The target is the tRNA threonylcarbamoyladenosine biosynthesis protein TsaE from Planctomycetia.

Target sequence: MATVLELADESDTERLGQRLAAELPAGRVVALIGPLGAGKTRLVQAVCRALGVAEDVTSPTFVLVNEYRSGRMPVFHFDAYRLRDDDEFLELGPEEYFAAGGLTFIEWGDRVQRCLPPGVVTIQIEPLEGDGRRVTINGV

Starting minibinder sequence: DEEYQLSPHWRLVVRRLPAERYPESDPEDVAQAKELLTQIRATPGQKGRSKILVRSRAAAELIRRGLQ

All structures and outcomes here are computed predictions, and none has been confirmed by experiment.

## Trial 1: The first helix

The binder changes E to A at position 35 and Q to F at position 39. Its E35 rests against target F62, which its Q39 only grazes.

The pair is predicted to boost binding and becomes the reference, the design that later trials build on. Both new side chains contact target F62, probably giving that aromatic ring more suitable nonpolar surroundings.

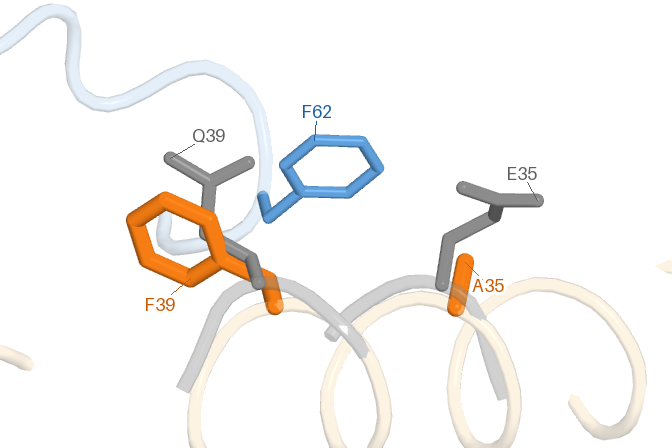
Q to F at position 39 and E to A at position 35 beside target F62, with old side chains gray, new ones orange and target residues blue. In every panel, a dashed line is a polar contact in that particular model; the description keeps to bonds found in a majority of the models.

## Trial 2: Along the third strand

The substitutions are Q to L at position 46, S to I at 50, K to R at 51 and I to M at 52. The first two originals hydrogen-bond to target T58 and N66, respectively. Binder K51 pairs its backbone with target L64 and V65, and binder I52 touches target V63.

The calculation strongly disfavors the set, and the reference stands. No reliable pose emerges, so the cause is unclear.

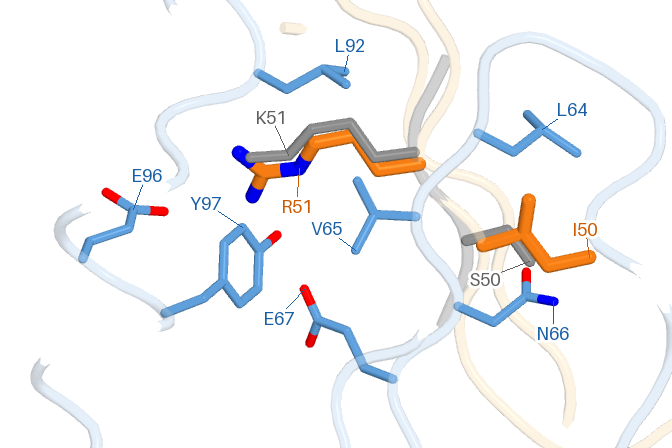
K to R at position 51 and S to I at 50, with target V65, N66 and L92.

## Trial 3: Loop, helix and strand

This trial changes D to A at position 26, Q to H at 32 and L to M at 53. In order, the originals form a salt bridge with target R84, brush R82 and lean on E88.

The predicted effect is strongly negative, so none is kept. Binder H32 and M53 find new packing, but both salt bridges to target R84, from binder D26 and E28, vanish, which may outweigh it.

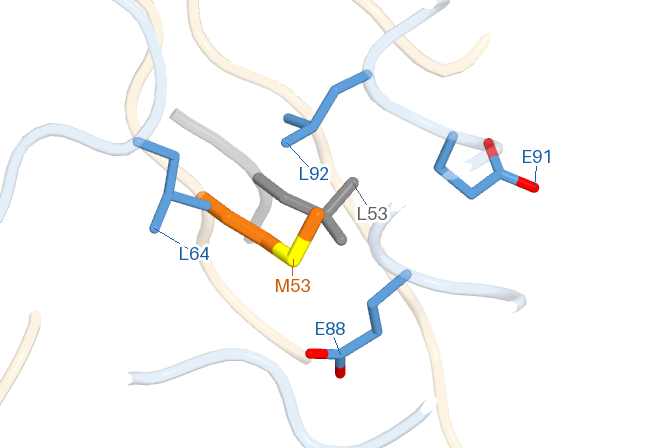
L to M at position 53, with target L64, E88 and L92.

## Trial 4: Helix and strand together

The binder takes D to E at position 29, F to L at 39, K to Q at 51 and I to A at 52. Positions 29, 39 and 52 touch target R84 (lightly), F62 and V63. Besides pairing backbones, binder K51 bonds to target L92, E96 and Y97.

The set is predicted to diminish binding sharply and is dropped. Without a dependable pose, no single substitution can be blamed.

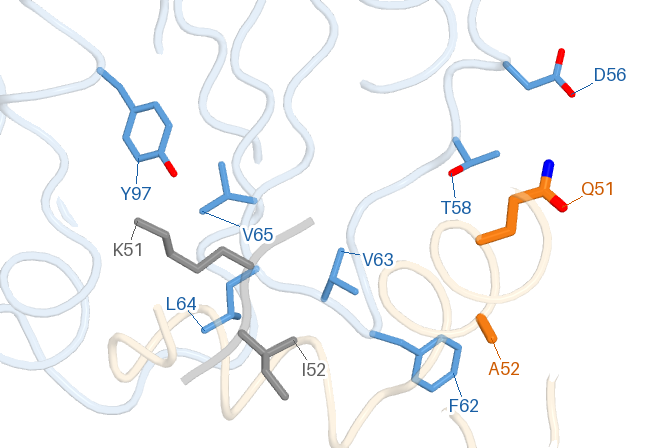
K to Q at position 51 and I to A at 52, overlaid on the reference pose near target V63, V65 and Y97.

## Trial 5: Two charged residues

Next come R to S at position 21 and E to F at 28. The loop arginine forms salt bridges with target D85 and D87, the helix glutamate with target R84.

The pair is predicted to destabilize the complex greatly and is discarded. Binder S21 has no stable partner and F28 merely skims target R82 and R84, so lost charge pairing is the likely cost.

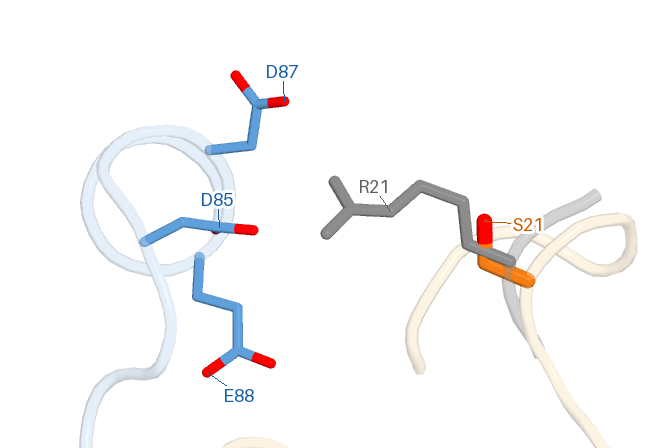
R to S at position 21, with target D85, D87 and E88.

## Trial 6: Aromatics on the helix

The changes are L to Q at position 12, E to Y at 28, Q to W at 32 and S to V at 50. Binder L12 and Q32 graze target V63 and R82, while binder E28 and S50 bond to target R84 and N66.

The calculation heavily disfavors this variant, leaving the reference unchanged. Its placement is uncertain, though removing two polar partners may contribute.

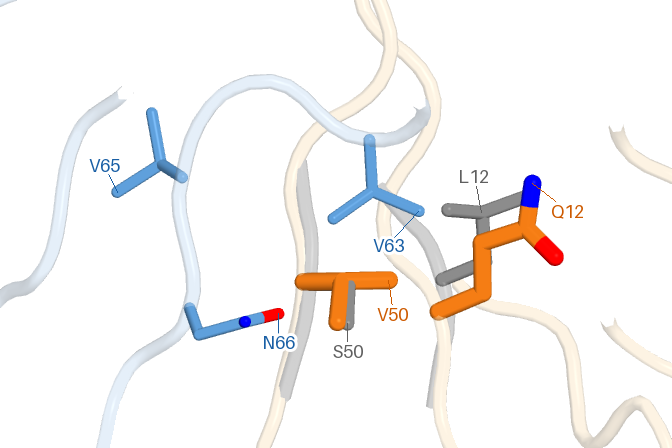
S to V at position 50 and L to Q at 12, with target V63, V65 and N66.

## Trial 7: Where strand meets loop

Here the binder changes L to Q at position 53 and R to N at 55. Both originals contact target E88, the arginine through a salt bridge, and it also hydrogen-bonds to the backbone of target R82.

The predicted effect is large and negative, and both are dropped. No trustworthy pose results, but asparagine plausibly lacks the reach and charge this site needs.

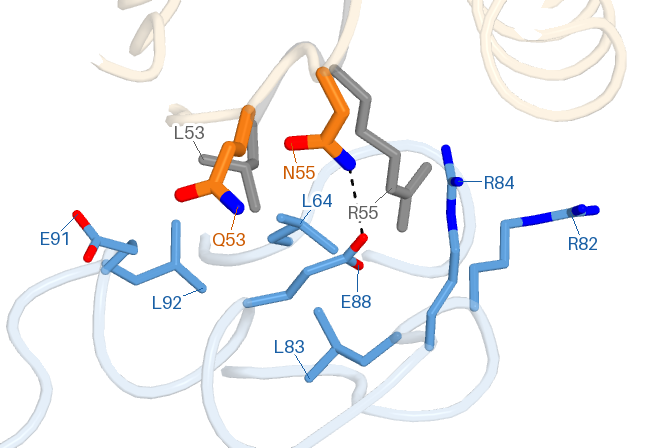
R to N at position 55 and L to Q at 53, with target R82, R84 and E88.

## Trial 8: Positions 24 and 32

The substitutions are E to D at position 24, a loop site without lasting contact, and Q to W at 32, where glutamine just reaches target R82.

The calculation favors the pair, which becomes the reference. Binder W32 lies against target R82 and hydrogen-bonds to the backbone of target F62, while binder D29 gains a salt bridge to that arginine. Tryptophan's broad ring and NH donor probably suit this spot, a benefit that its companions in trial 6 may have masked.

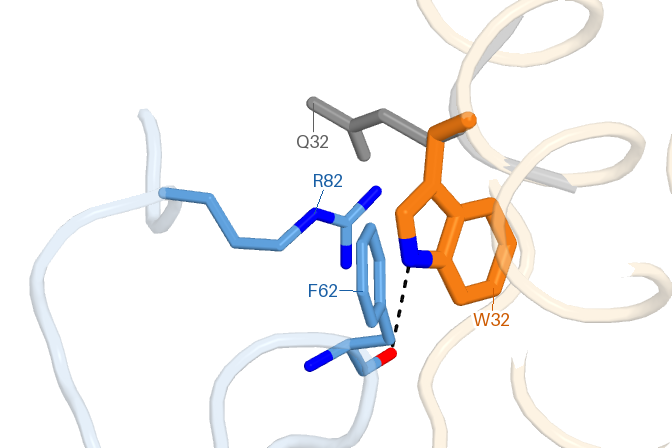
Q to W at position 32, with target F62 and R82.

## Trial 9: The second strand and a glycine

This trial makes W to R at position 10, R to V at 11 and G to V at 48. Only the loop glycine touches the target, faintly, at E55 and E67.

The trio is predicted to stabilize the complex and is carried forward. Binder V48 settles against target N66 and Y68, probably filling space that glycine leaves empty. The other two still make no lasting contact.

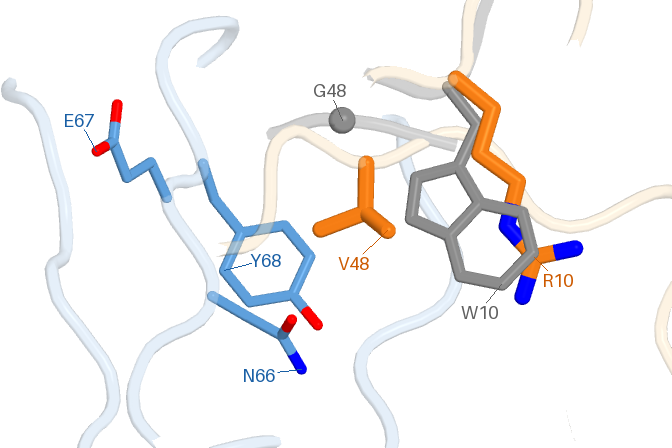
G to V at position 48 and W to R at 10, with target N66, E67 and Y68.

## Trial 10: Three nonpolar replacements

The binder takes R to F at position 15, E to A at 28 and V to I at 48. The originals respectively bond to the target's E91 backbone, pair with R84, and touch N66 and Y68.

Predicted binding diminishes greatly, so the reference stays. Binder F15 and I48 both pack against the target, but apparently cannot replace the lost hydrogen bond and salt bridge.

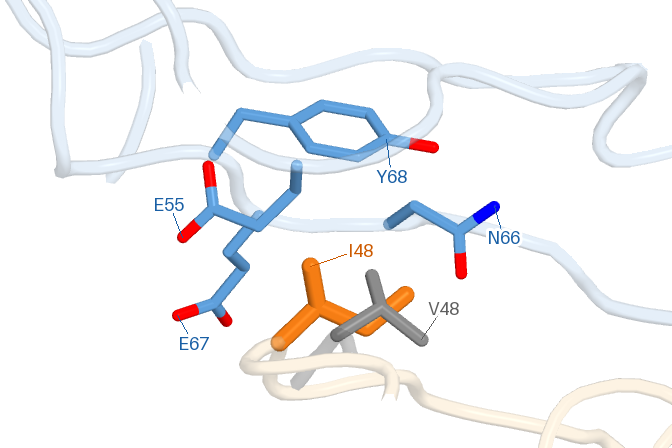
V to I at position 48, with target E55, N66 and Y68.

## Trial 11: One site in each helix

The changes are A to R at position 42 and G to A at 66. Neither original has a steady target partner.

The predicted effect is neutral, and neither is kept. The new residues also make no stable contact.

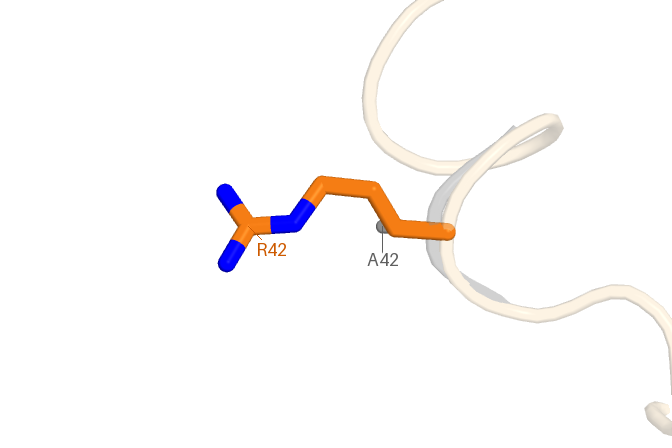
A to R at position 42, with no target residue near enough to draw.

## Trial 12: A lysine and a shorter acid

Next are L to K at position 17 and E to D at 28. The loop leucine rests on target E88 and E91, and the glutamate pairs with target R84.

The calculation disfavors the pair, and the reference holds. Binder K17 gains a salt bridge to target E88, but binder D28 hardly reaches target R84 and binder L53 loses packing. Keeping the charge at position 28 may not suffice without the length.

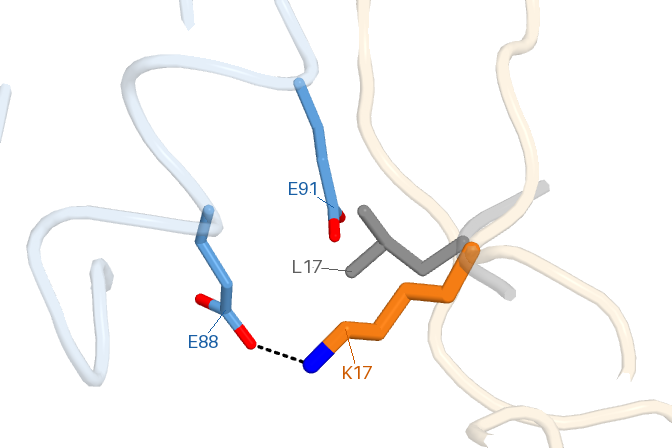
L to K at position 17, with target E88 and E91.

## Trial 13: Two acids and a serine

The substitutions are P to D at position 23, A to E at 31 and T to S at 43, all at sites lacking steady target contact.

Predicted binding is essentially unchanged, so the reference remains. The new residues find no partners, although some contacts shift elsewhere.

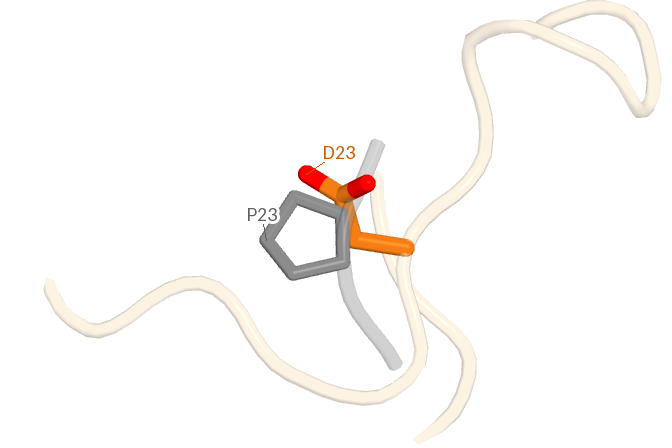
P to D at position 23, with no target residue in drawing range.

## Trial 14: Around target N66

The binder changes V to F at position 48 and S to N at 50. The valine touches target N66 and Y68, while the serine bonds to target N66 and touches V63.

The pair is strongly disfavored by the calculation and dropped. Those contacts survive, and binder F48 adds target E55, so the contacts do not explain the result.

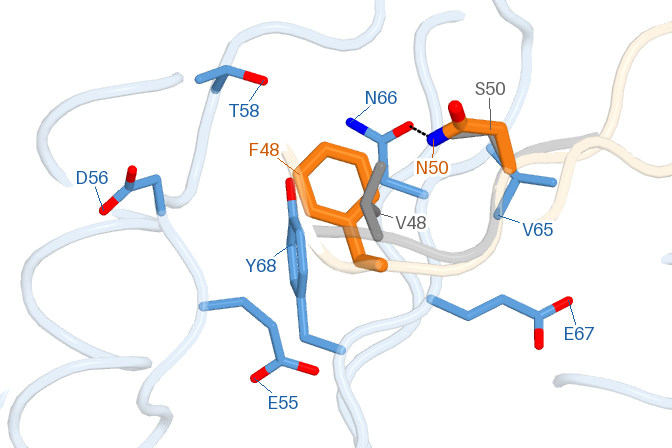
V to F at position 48 and S to N at 50, with target E55, N66 and Y68.

## Trial 15: Neutralizing two acids

This trial combines D to G at position 26, E to Q at 28, A to S at 35 and I to V at 52. Both acids pair with target R84, and the others touch target F62 and V63.

The predicted effect is negative, and nothing carries forward. Binder S35 and V52 keep their contacts, which points to the two lost salt bridges as the likely cause.

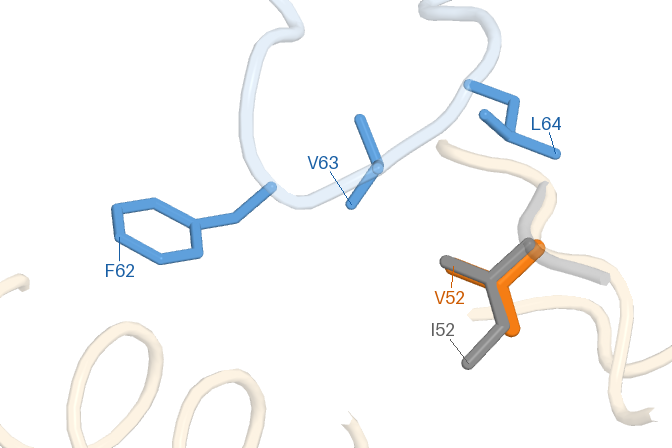
I to V at position 52, with target F62, V63 and L64.

## Trial 16: Three arginines and a leucine

The changes are L to F at position 17, R to E at 21, R to K at 49 and R to Y at 55. Binder L17 touches target E88 and E91, and binder R21 brushes target D87. The other two arginines form salt bridges with target E67 and E88.

The set is predicted to destabilize the complex severely and is discarded. Binder F17 and Y55 contact target E88, but both salt bridges disappear, as does that of binder E28, probably costing more than the rings supply.

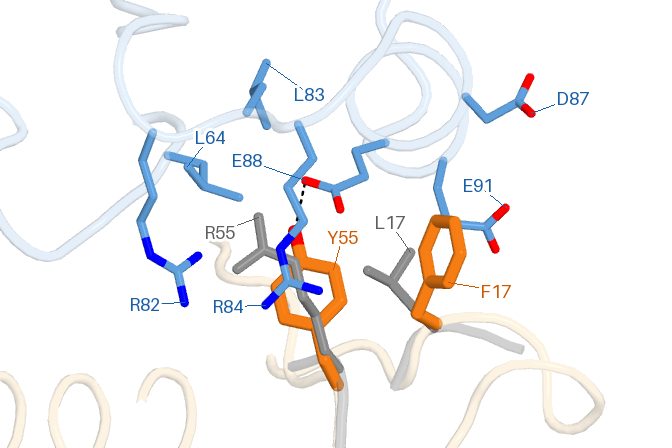
R to Y at position 55 and L to F at 17, with target R84, E88 and E91.

## Trial 17: Two loop residues

The binder takes P to N at position 18 and D to E at 26. The proline sits against target E91, and the aspartate pairs with target R84.

The pair is predicted to diminish binding, so the reference stands. Binder E26 keeps the salt bridge while N18 loses contact, suggesting that proline's packing or rigidity helps here.

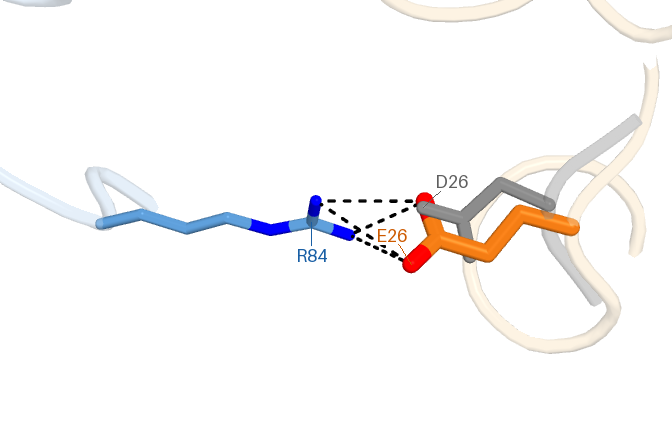
D to E at position 26, with target R84.

## Trial 18: Four scattered sites

The substitutions are A to P at position 19, V to N at 48, I to A at 52 and G to A at 66. The valine touches target N66 and Y68, the isoleucine target V63, and the others nothing consistently.

The calculation favors the set, making it the reference. Binder N48 keeps its packing and adds a hydrogen bond to target N66, while binder A52 pairs backbones with target V63, although binder K51 loses its bond to target L64. The strands may fit more snugly, but no substitution is isolated, and the same alanine appears in the disfavored trial 4.

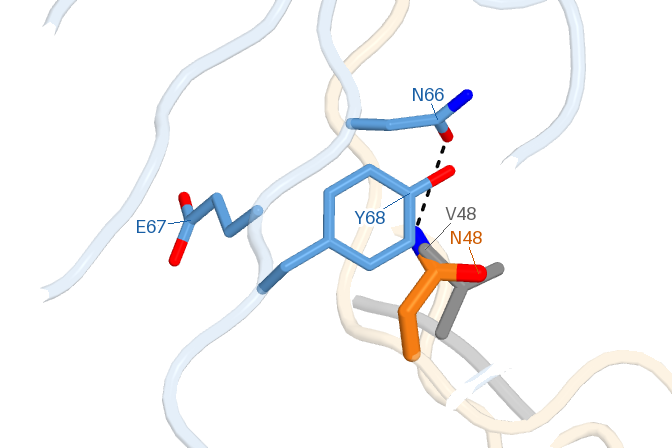
V to N at position 48, with target N66, E67 and Y68.

## Trial 19: Entering the third strand

The binder changes N to L at position 48 and R to N at 49. The asparagine bonds to target N66, and the arginine holds target E67 through both backbone and side chain.

The predicted effect is negative, and the reference stays. Binder L48 only packs against target N66, and binder N49 retains just the backbone bond, so lost polar side-chain contacts are a likely cause.

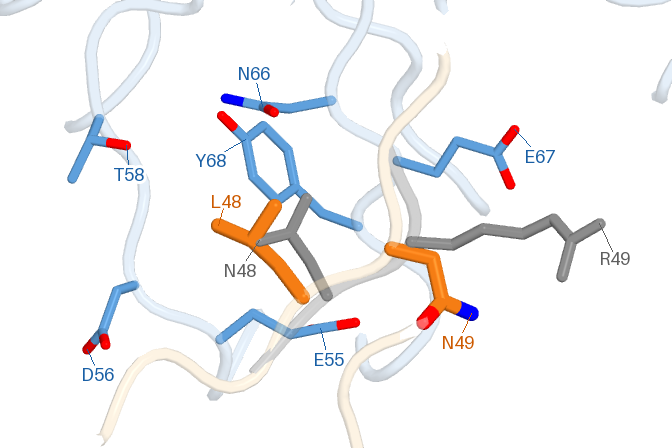
N to L at position 48 and R to N at 49, with target N66, E67 and Y68.

## What TsaE wants from a binder

The best design comes from trial 18 and is strongly favored over the start, with a confidently predicted interface.

Final sequence: DEEYQLSPHRVLVVRRLPPERYPDSDPEDVAWAKALLTFIRATPGQKNRSKALVRSRAAAELIRRALQ

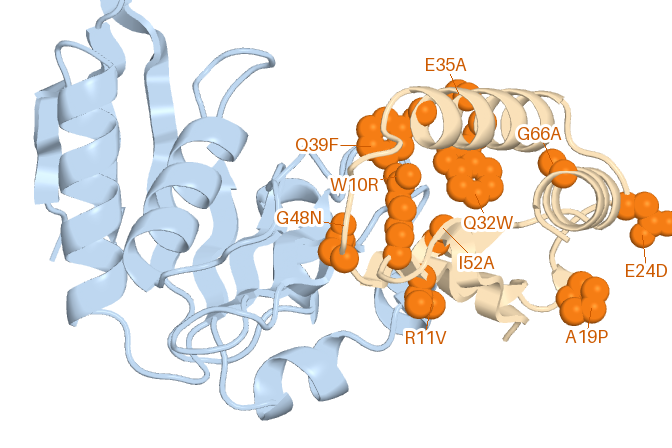
The final complex, with the target pale blue, the binder pale orange and side chains that differ from the start as orange spheres.

The predictions favor a binder strand whose R49, K51 and A52 pair backbones with target E67, V65 and V63. Beside it, compact polar side chains at binder positions 48 and 50 hydrogen-bond to target N66, and leucine at 53 packs against target L64 and L92. Target F62 appears to want nonpolar neighbors, here binder A35, L36 and F39, with binder W32 bonding to its backbone.

The calculation also favors matched charges: binder D26 and E28 facing target R84, and binder R49 and R55 facing target E67 and E88. Every variant that replaces one of these four, or binder S50 or K51, is disfavored, though always alongside other substitutions. The predictions argue against trading these polar contacts for extra bulk, and show little return from changing only sites that do not touch the target.